# Mutations in a minibinder against the Gnk2-homologous domain of CRK24

The target was the Gnk2-homologous domain of cysteine-rich receptor-like protein kinase 24 (CRK24) from Arabidopsis thaliana.

Target sequence: MEILRSDNYTRDFQANLTDLEITWEALMIRMIDQASYLYYAAGIRKLETSISRIYGFVQCSRDLSLQNCTKCLQQNVVEYRSCCRGRQGGIILRPSCFIRWELYPF

Starting minibinder sequence: SIPSVKAGIEELREKVREAQNGSPEEKRKLLNELLALQREVKRLRQEGADPKEIEELLEQIFQLMVDI

Structure prediction before any mutation:
Amino acid sequence: MEILRSDNYTRDFQANLTDLEITWEALMIRMIDQASYLYYAAGIRKLETSISRIYGFVQCSRDLSLQNCTKCLQQNVVEYRSCCRGRQGGIILRPSCFIRWELYPF
Amino acid sequence: SIPSVKAGIEELREKVREAQNGSPEEKRKLLNELLALQREVKRLRQEGADPKEIEELLEQIFQLMVDI
């Protein structure tokens, strides 16, 4: 497992960390649901207290069953809570799946 | 080049629209084409292309990935 974190940065970002984390989690839940069928998802979700949007992308290796794709991506959501809370961007990379999020399109 | 990326985006916009009820395999093929355009845009950024144009192109590609 490899974790790449963006530096904390502020563009006109005034949202509290709770809004960031809630928005991040809601976006990931939706994307993982789509990836459980398509092996990937992209998504955009606006923060509640800012003009910023979170851009997200998740992908599984085609070697995985769809069930194992879901499990792999869910492990990355769990890992976010220990490595990456409050980060405005990052990549959590596993051998068979990854997630990425940023406050800009990538 | 910027014009070739713009042409590629317009071609893929139509394909994405046509593939909304497509198979998962068709959608994954379109994803790979969008990722190739994304790599090309990032290469143009490294070569010094206008940052505003780069951001606009990345936004368009990202929205197409969302729309698949």

All structures and effects on binding were computed, not measured, with each outcome reflecting how a structure prediction model rated the interface.

(1) The mutation P24L, in helix 2 of the binder, left it about as likely to bind, by the model. The proline had only grazed target Y37 and L38, whereas the leucine rested against L38. Binder R28 gained a hydrogen bond to the backbone of target Y37, but binder E59 lost its salt bridge to target R53. These changes may have offset one another, and the starting design remained the running best.

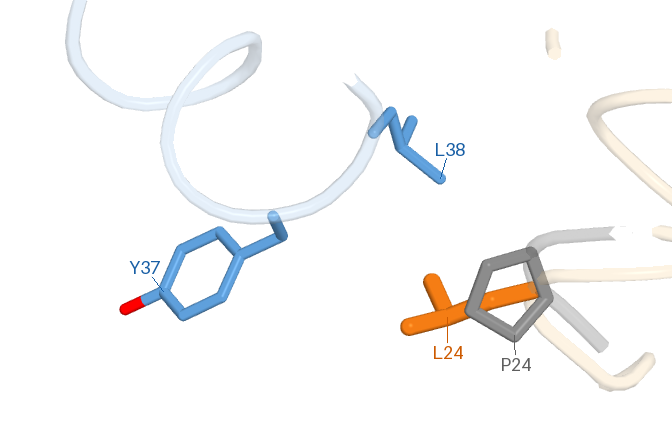
P24L beside target Y37 and L38, with the old side chain in gray, the new one in orange and target residues in blue. These views use one predicted model apiece and draw its polar contacts as dashes; the text goes by what most predictions agree on, which may be fewer bonds.

(2) With F62V, in helix 3, the model rated the design far less likely to bind. The phenylalanine had lain against target A42, I44, Y55 and G56 in the strands and P105 and F106 in a loop. The variant could not be placed reliably on the target, which suggests that a short, branched valine could not span this broad, largely nonpolar patch. It was discarded.

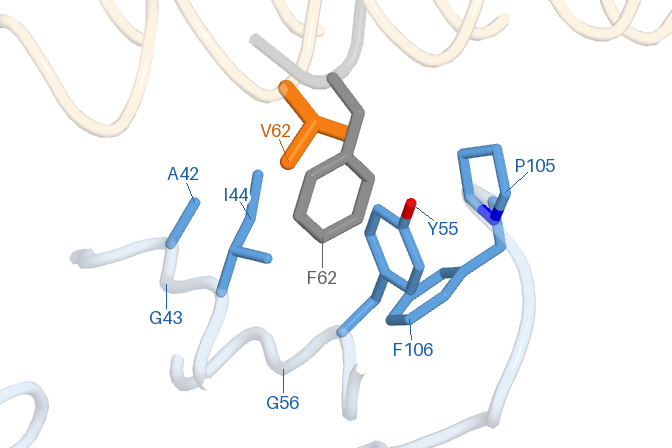
F62V with target A42, G43, I44, Y55, G56, P105 and F106.

(3) Shortening the binder's C-terminal side chain by I68V made binding less likely, by the model. The isoleucine had no consistent partner, and the valine merely brushed target Q34. Binder L31 gained contact with target L38, and binder N32 hydrogen-bonded to target Y40, but binder E59 and F62 lost hold of target Y55 and G56, respectively. Contacts at position 68 itself did not explain the decline, and the mutation was dropped.

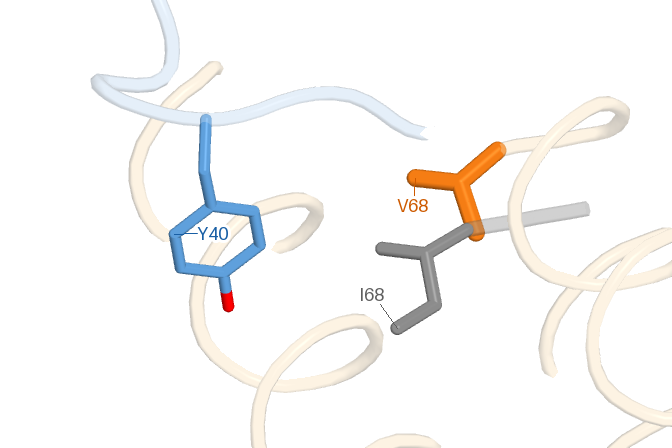
I68V shown with target Y40.

(4) The helix 3 variant M65Y was probably less likely to bind, according to the model. The methionine had lightly touched target A42 and F57, while the tyrosine pressed against Y40 and A42 and hydrogen-bonded to Y40. Helix 2 also gained contacts, but binder V66 came away from target A42. The rigid ring may have gained its place at that neighbour's expense, and methionine was retained.

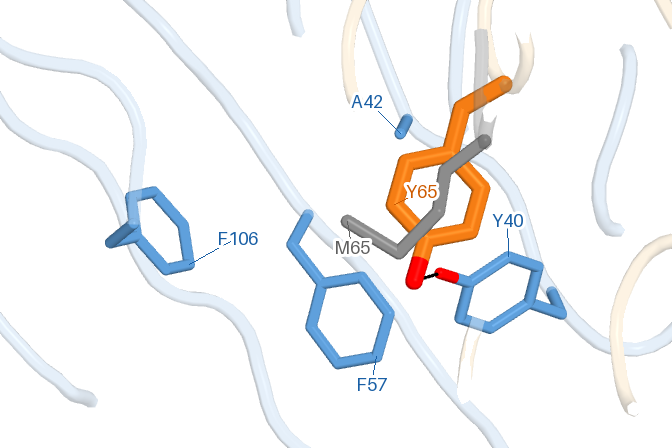
M65Y among target Y40, A42, F57 and F106.

(5) V66F, also in helix 3, lowered the modelled likelihood of binding. The valine had fitted against the target strand at A42, G43 and I44. The phenylalanine kept only G43 and reached to target R30, suggesting that it was too large for the same seat. New polar contacts, including a salt bridge from binder E55 to target R11, did not compensate, and the running best was unchanged.

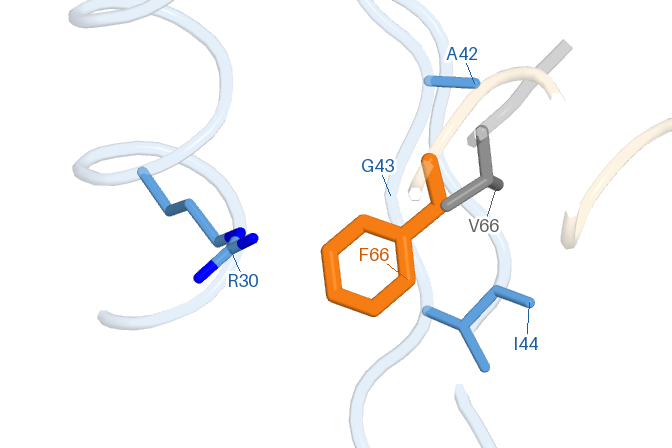
V66F with target R30, A42, G43 and I44.

(6) The F62L variant was far less likely to bind, by the model. Leucine preserved the contacts with target P105 and F106 but gave up those with A42, I44, Y55 and G56. Hydrophobicity alone therefore seemed insufficient here, since bridging loop and strands apparently called for the reach and flat face of the ring. Despite new hydrogen bonds from helix 2, the variant was set aside.

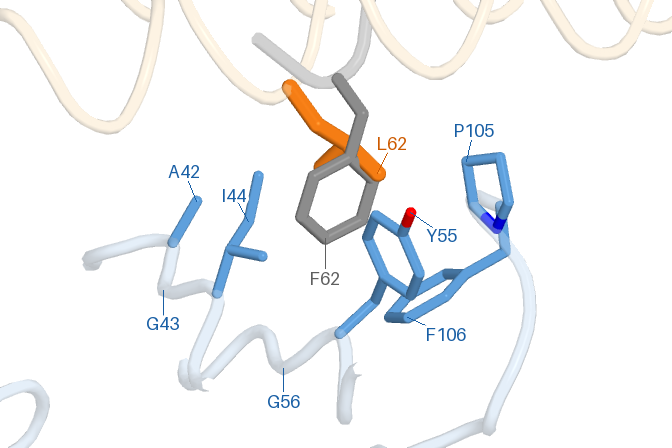
F62L facing target A42, G43, I44, Y55, G56, P105 and F106.

(7) M65W produced a design that the model judged far less likely to bind. The tryptophan sat more firmly on target A42 and F57 than methionine had. However, binder V66 lost target A42, binder K27 lost target L38, and binder F62 exchanged target P105 for G43. As with tyrosine, a bulky ring at position 65 appeared to disturb the surrounding fit, and it was not kept.

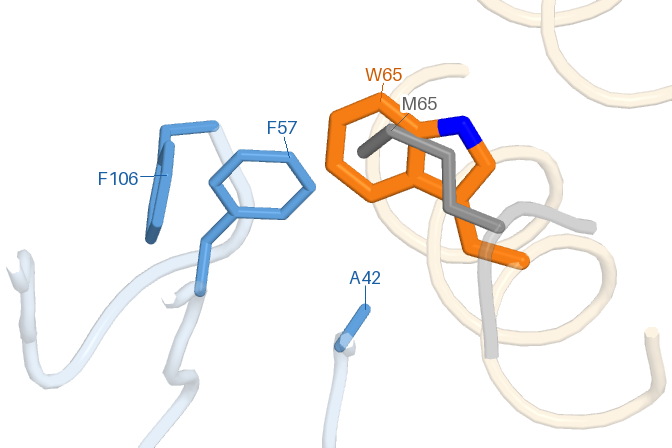
M65W next to target A42, F57 and F106.

(8) After E59F, in helix 3, the predicted likelihood of binding was essentially unchanged. The glutamate had formed a salt bridge with target R53 and a hydrogen bond with target Y55, while lying against Y55 and P105. Phenylalanine retained only the packing, and binder F62 lost contact with target P105. Either the polar bonds contributed little or the added nonpolar surface replaced them. The running best kept its glutamate.

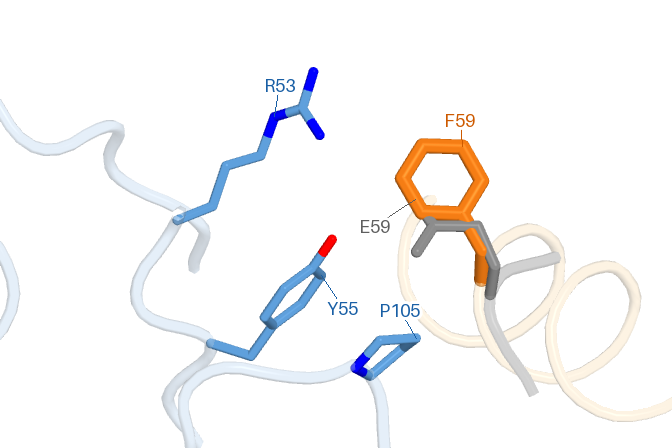
E59F with target R53, Y55 and P105.

(9) L30V, in helix 2, made the design more likely to bind, by the model. Neither leucine nor valine had a persistent contact with the target, so the contacts did not explain the gain. The smaller side chain may have altered how the binder's own helices settled together. This variant became the running best.

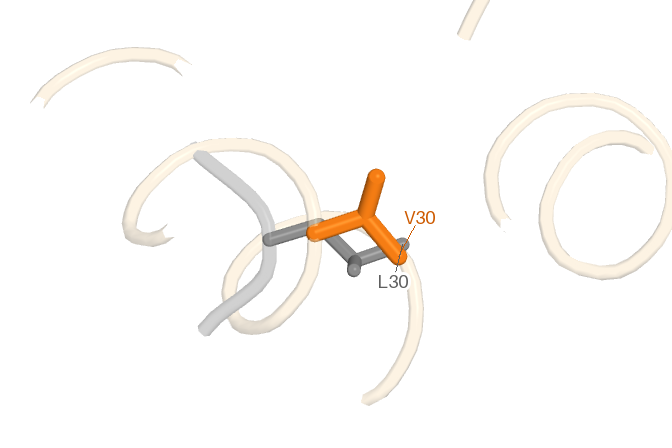
L30V, with no target residue near enough to be drawn.

(10) Added to the L30V design, F62M made binding less likely in the model. Methionine maintained contact with target Y55, P105 and F106 but lost I44 and G56. Its long, flexible chain may have replaced more of the ring than valine or leucine could, which would fit the milder penalty, although those were tested on the starting design. Phenylalanine stayed in place.

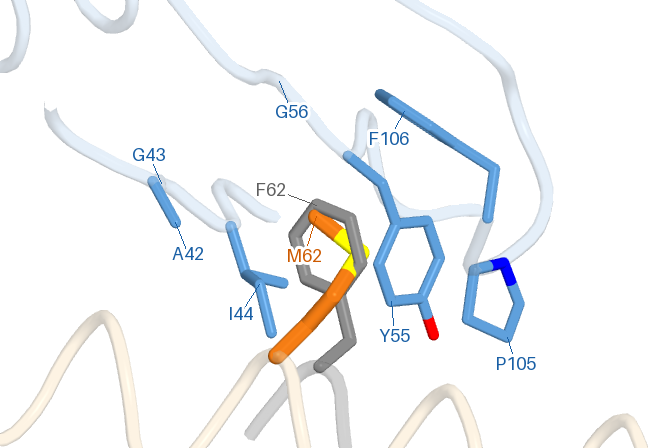
F62M among target A42, G43, I44, Y55, G56, P105 and F106.

(11) The model found the helix 2 variant K42Y more likely to bind. The lysine had held a positive charge close to target R100, itself positive. The neutral tyrosine only skimmed target R100 and F106, so relief of repulsion seemed a likelier explanation than its own packing. Binder L31 also came into contact with target F57. K42Y joined L30V in the running best.

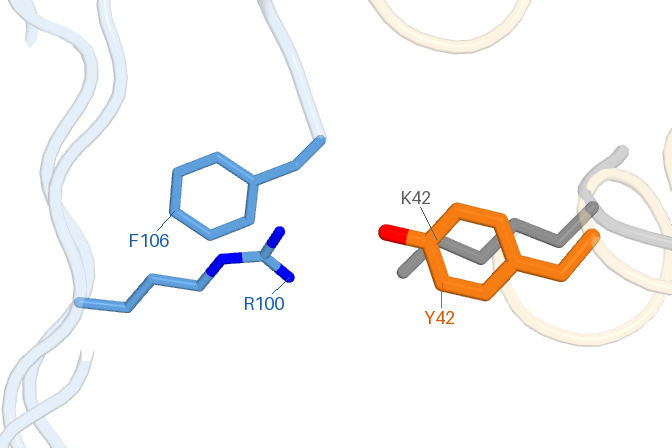
K42Y beside target R100 and F106.

(12) L58F, in helix 3, left the design far less likely to bind, by the model. The leucine had rested on target P105, and the variant yielded no dependable bound arrangement. A larger, stiffer side chain may not have fitted beside this target loop, though no reliable contacts were available to confirm it. The mutation was rejected.

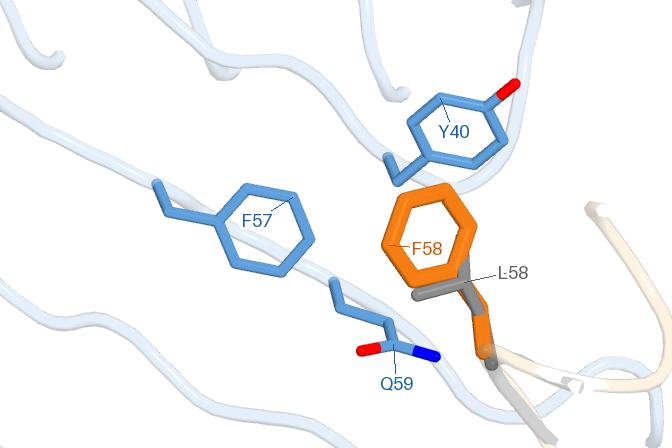
L58F, with the old binder laid onto the new pose and target Y40, F57 and Q59 drawn.

(13) With V66L, predicted binding became far less likely. The valine had nestled against target A42, G43 and I44, whereas the leucine variant could not be positioned with any certainty. Together with V66F, this suggested that the binder approached the strand too closely to accommodate anything much larger than valine, which was retained.

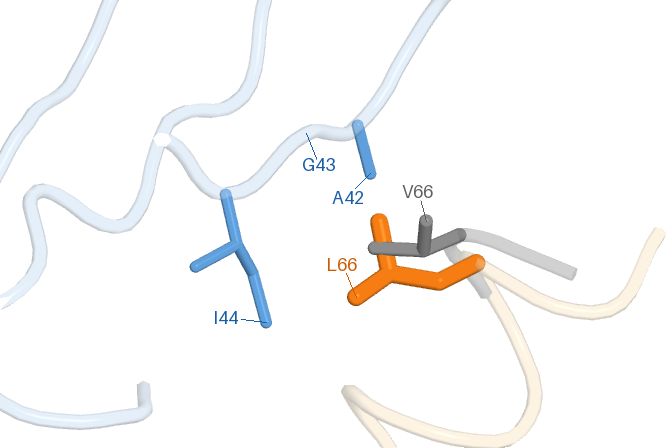
V66L facing target A42, G43 and I44.

(14) P24L, now made alongside L30V and K42Y, was far less likely to bind than the running best, by the model. Here the proline lay snugly against target Y37 and L38, which it had only grazed in the starting design, and replacing it left no trustworthy complex. A once neutral mutation may thus have become costly because the fit around it had tightened. Proline was kept.

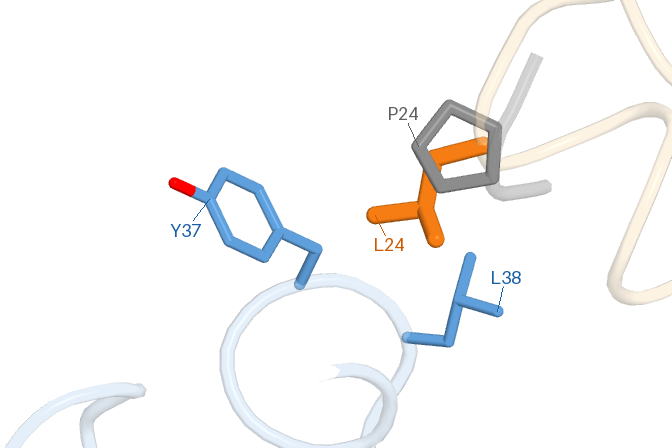
P24L shown with target Y37 and L38.

(15) I68L, at the C-terminus, made the design slightly more likely to bind, by the model. The leucine settled against target Y40, which the isoleucine had scarcely reached, perhaps because it branches farther from the backbone. Binder R28 meanwhile lost its contact with target Y40 and its hydrogen bond to the backbone of target L38, possibly limiting the gain. The mutation was carried forward.

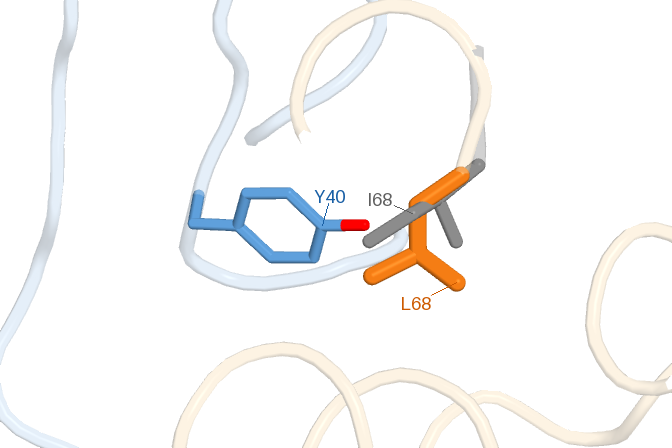
I68L beside target Y40.

The best design overall combined L30V, K42Y and I68L. The model placed it confidently and rated it far more likely to bind than the starting design.

Final minibinder sequence: SIPSVKAGIEELREKVREAQNGSPEEKRKVLNELLALQREVYRLRQEGADPKEIEELLEQIFQLMVDL

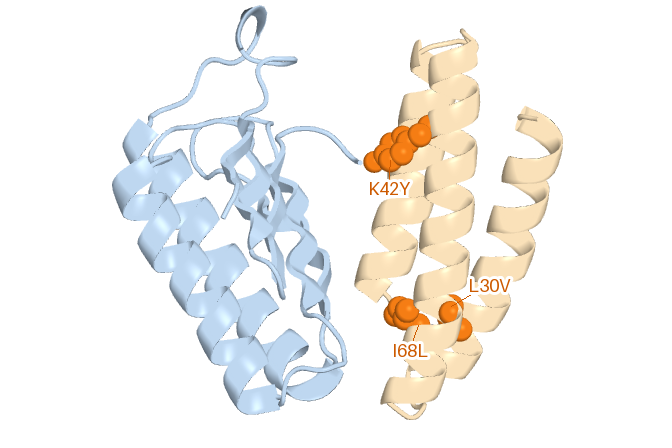
The whole final complex, with the target in pale blue, the binder in pale orange and side chains that differ from the start as orange spheres.

The predictions favored a binder that covered the target's strands and the adjoining P105 and F106 with closely sized nonpolar side chains. In helix 3, this meant phenylalanine at 62 to bridge strands and loop, a compact valine at 66 against target A42 to I44, leucine at 58 beside the loop, and a flexible methionine at 65 on target F57. Binder position 59 accepted either glutamate or phenylalanine. In helix 2 of the final design, P24 and K27 met target L38, binder L31 covered target Y40 and F57, and binder Q38 hydrogen-bonded to the backbone of target F106, though of these only P24 was varied.

The model also preferred an uncharged tyrosine at binder position 42 near target R100, valine at 30 away from the target, and, slightly, leucine at 68 against target Y40. It disfavored a positive charge facing target R100, loss of the ring at binder position 62, bulkier side chains at 58, 65 or 66, valine at 68, and leucine at 24 once the proline there was well seated.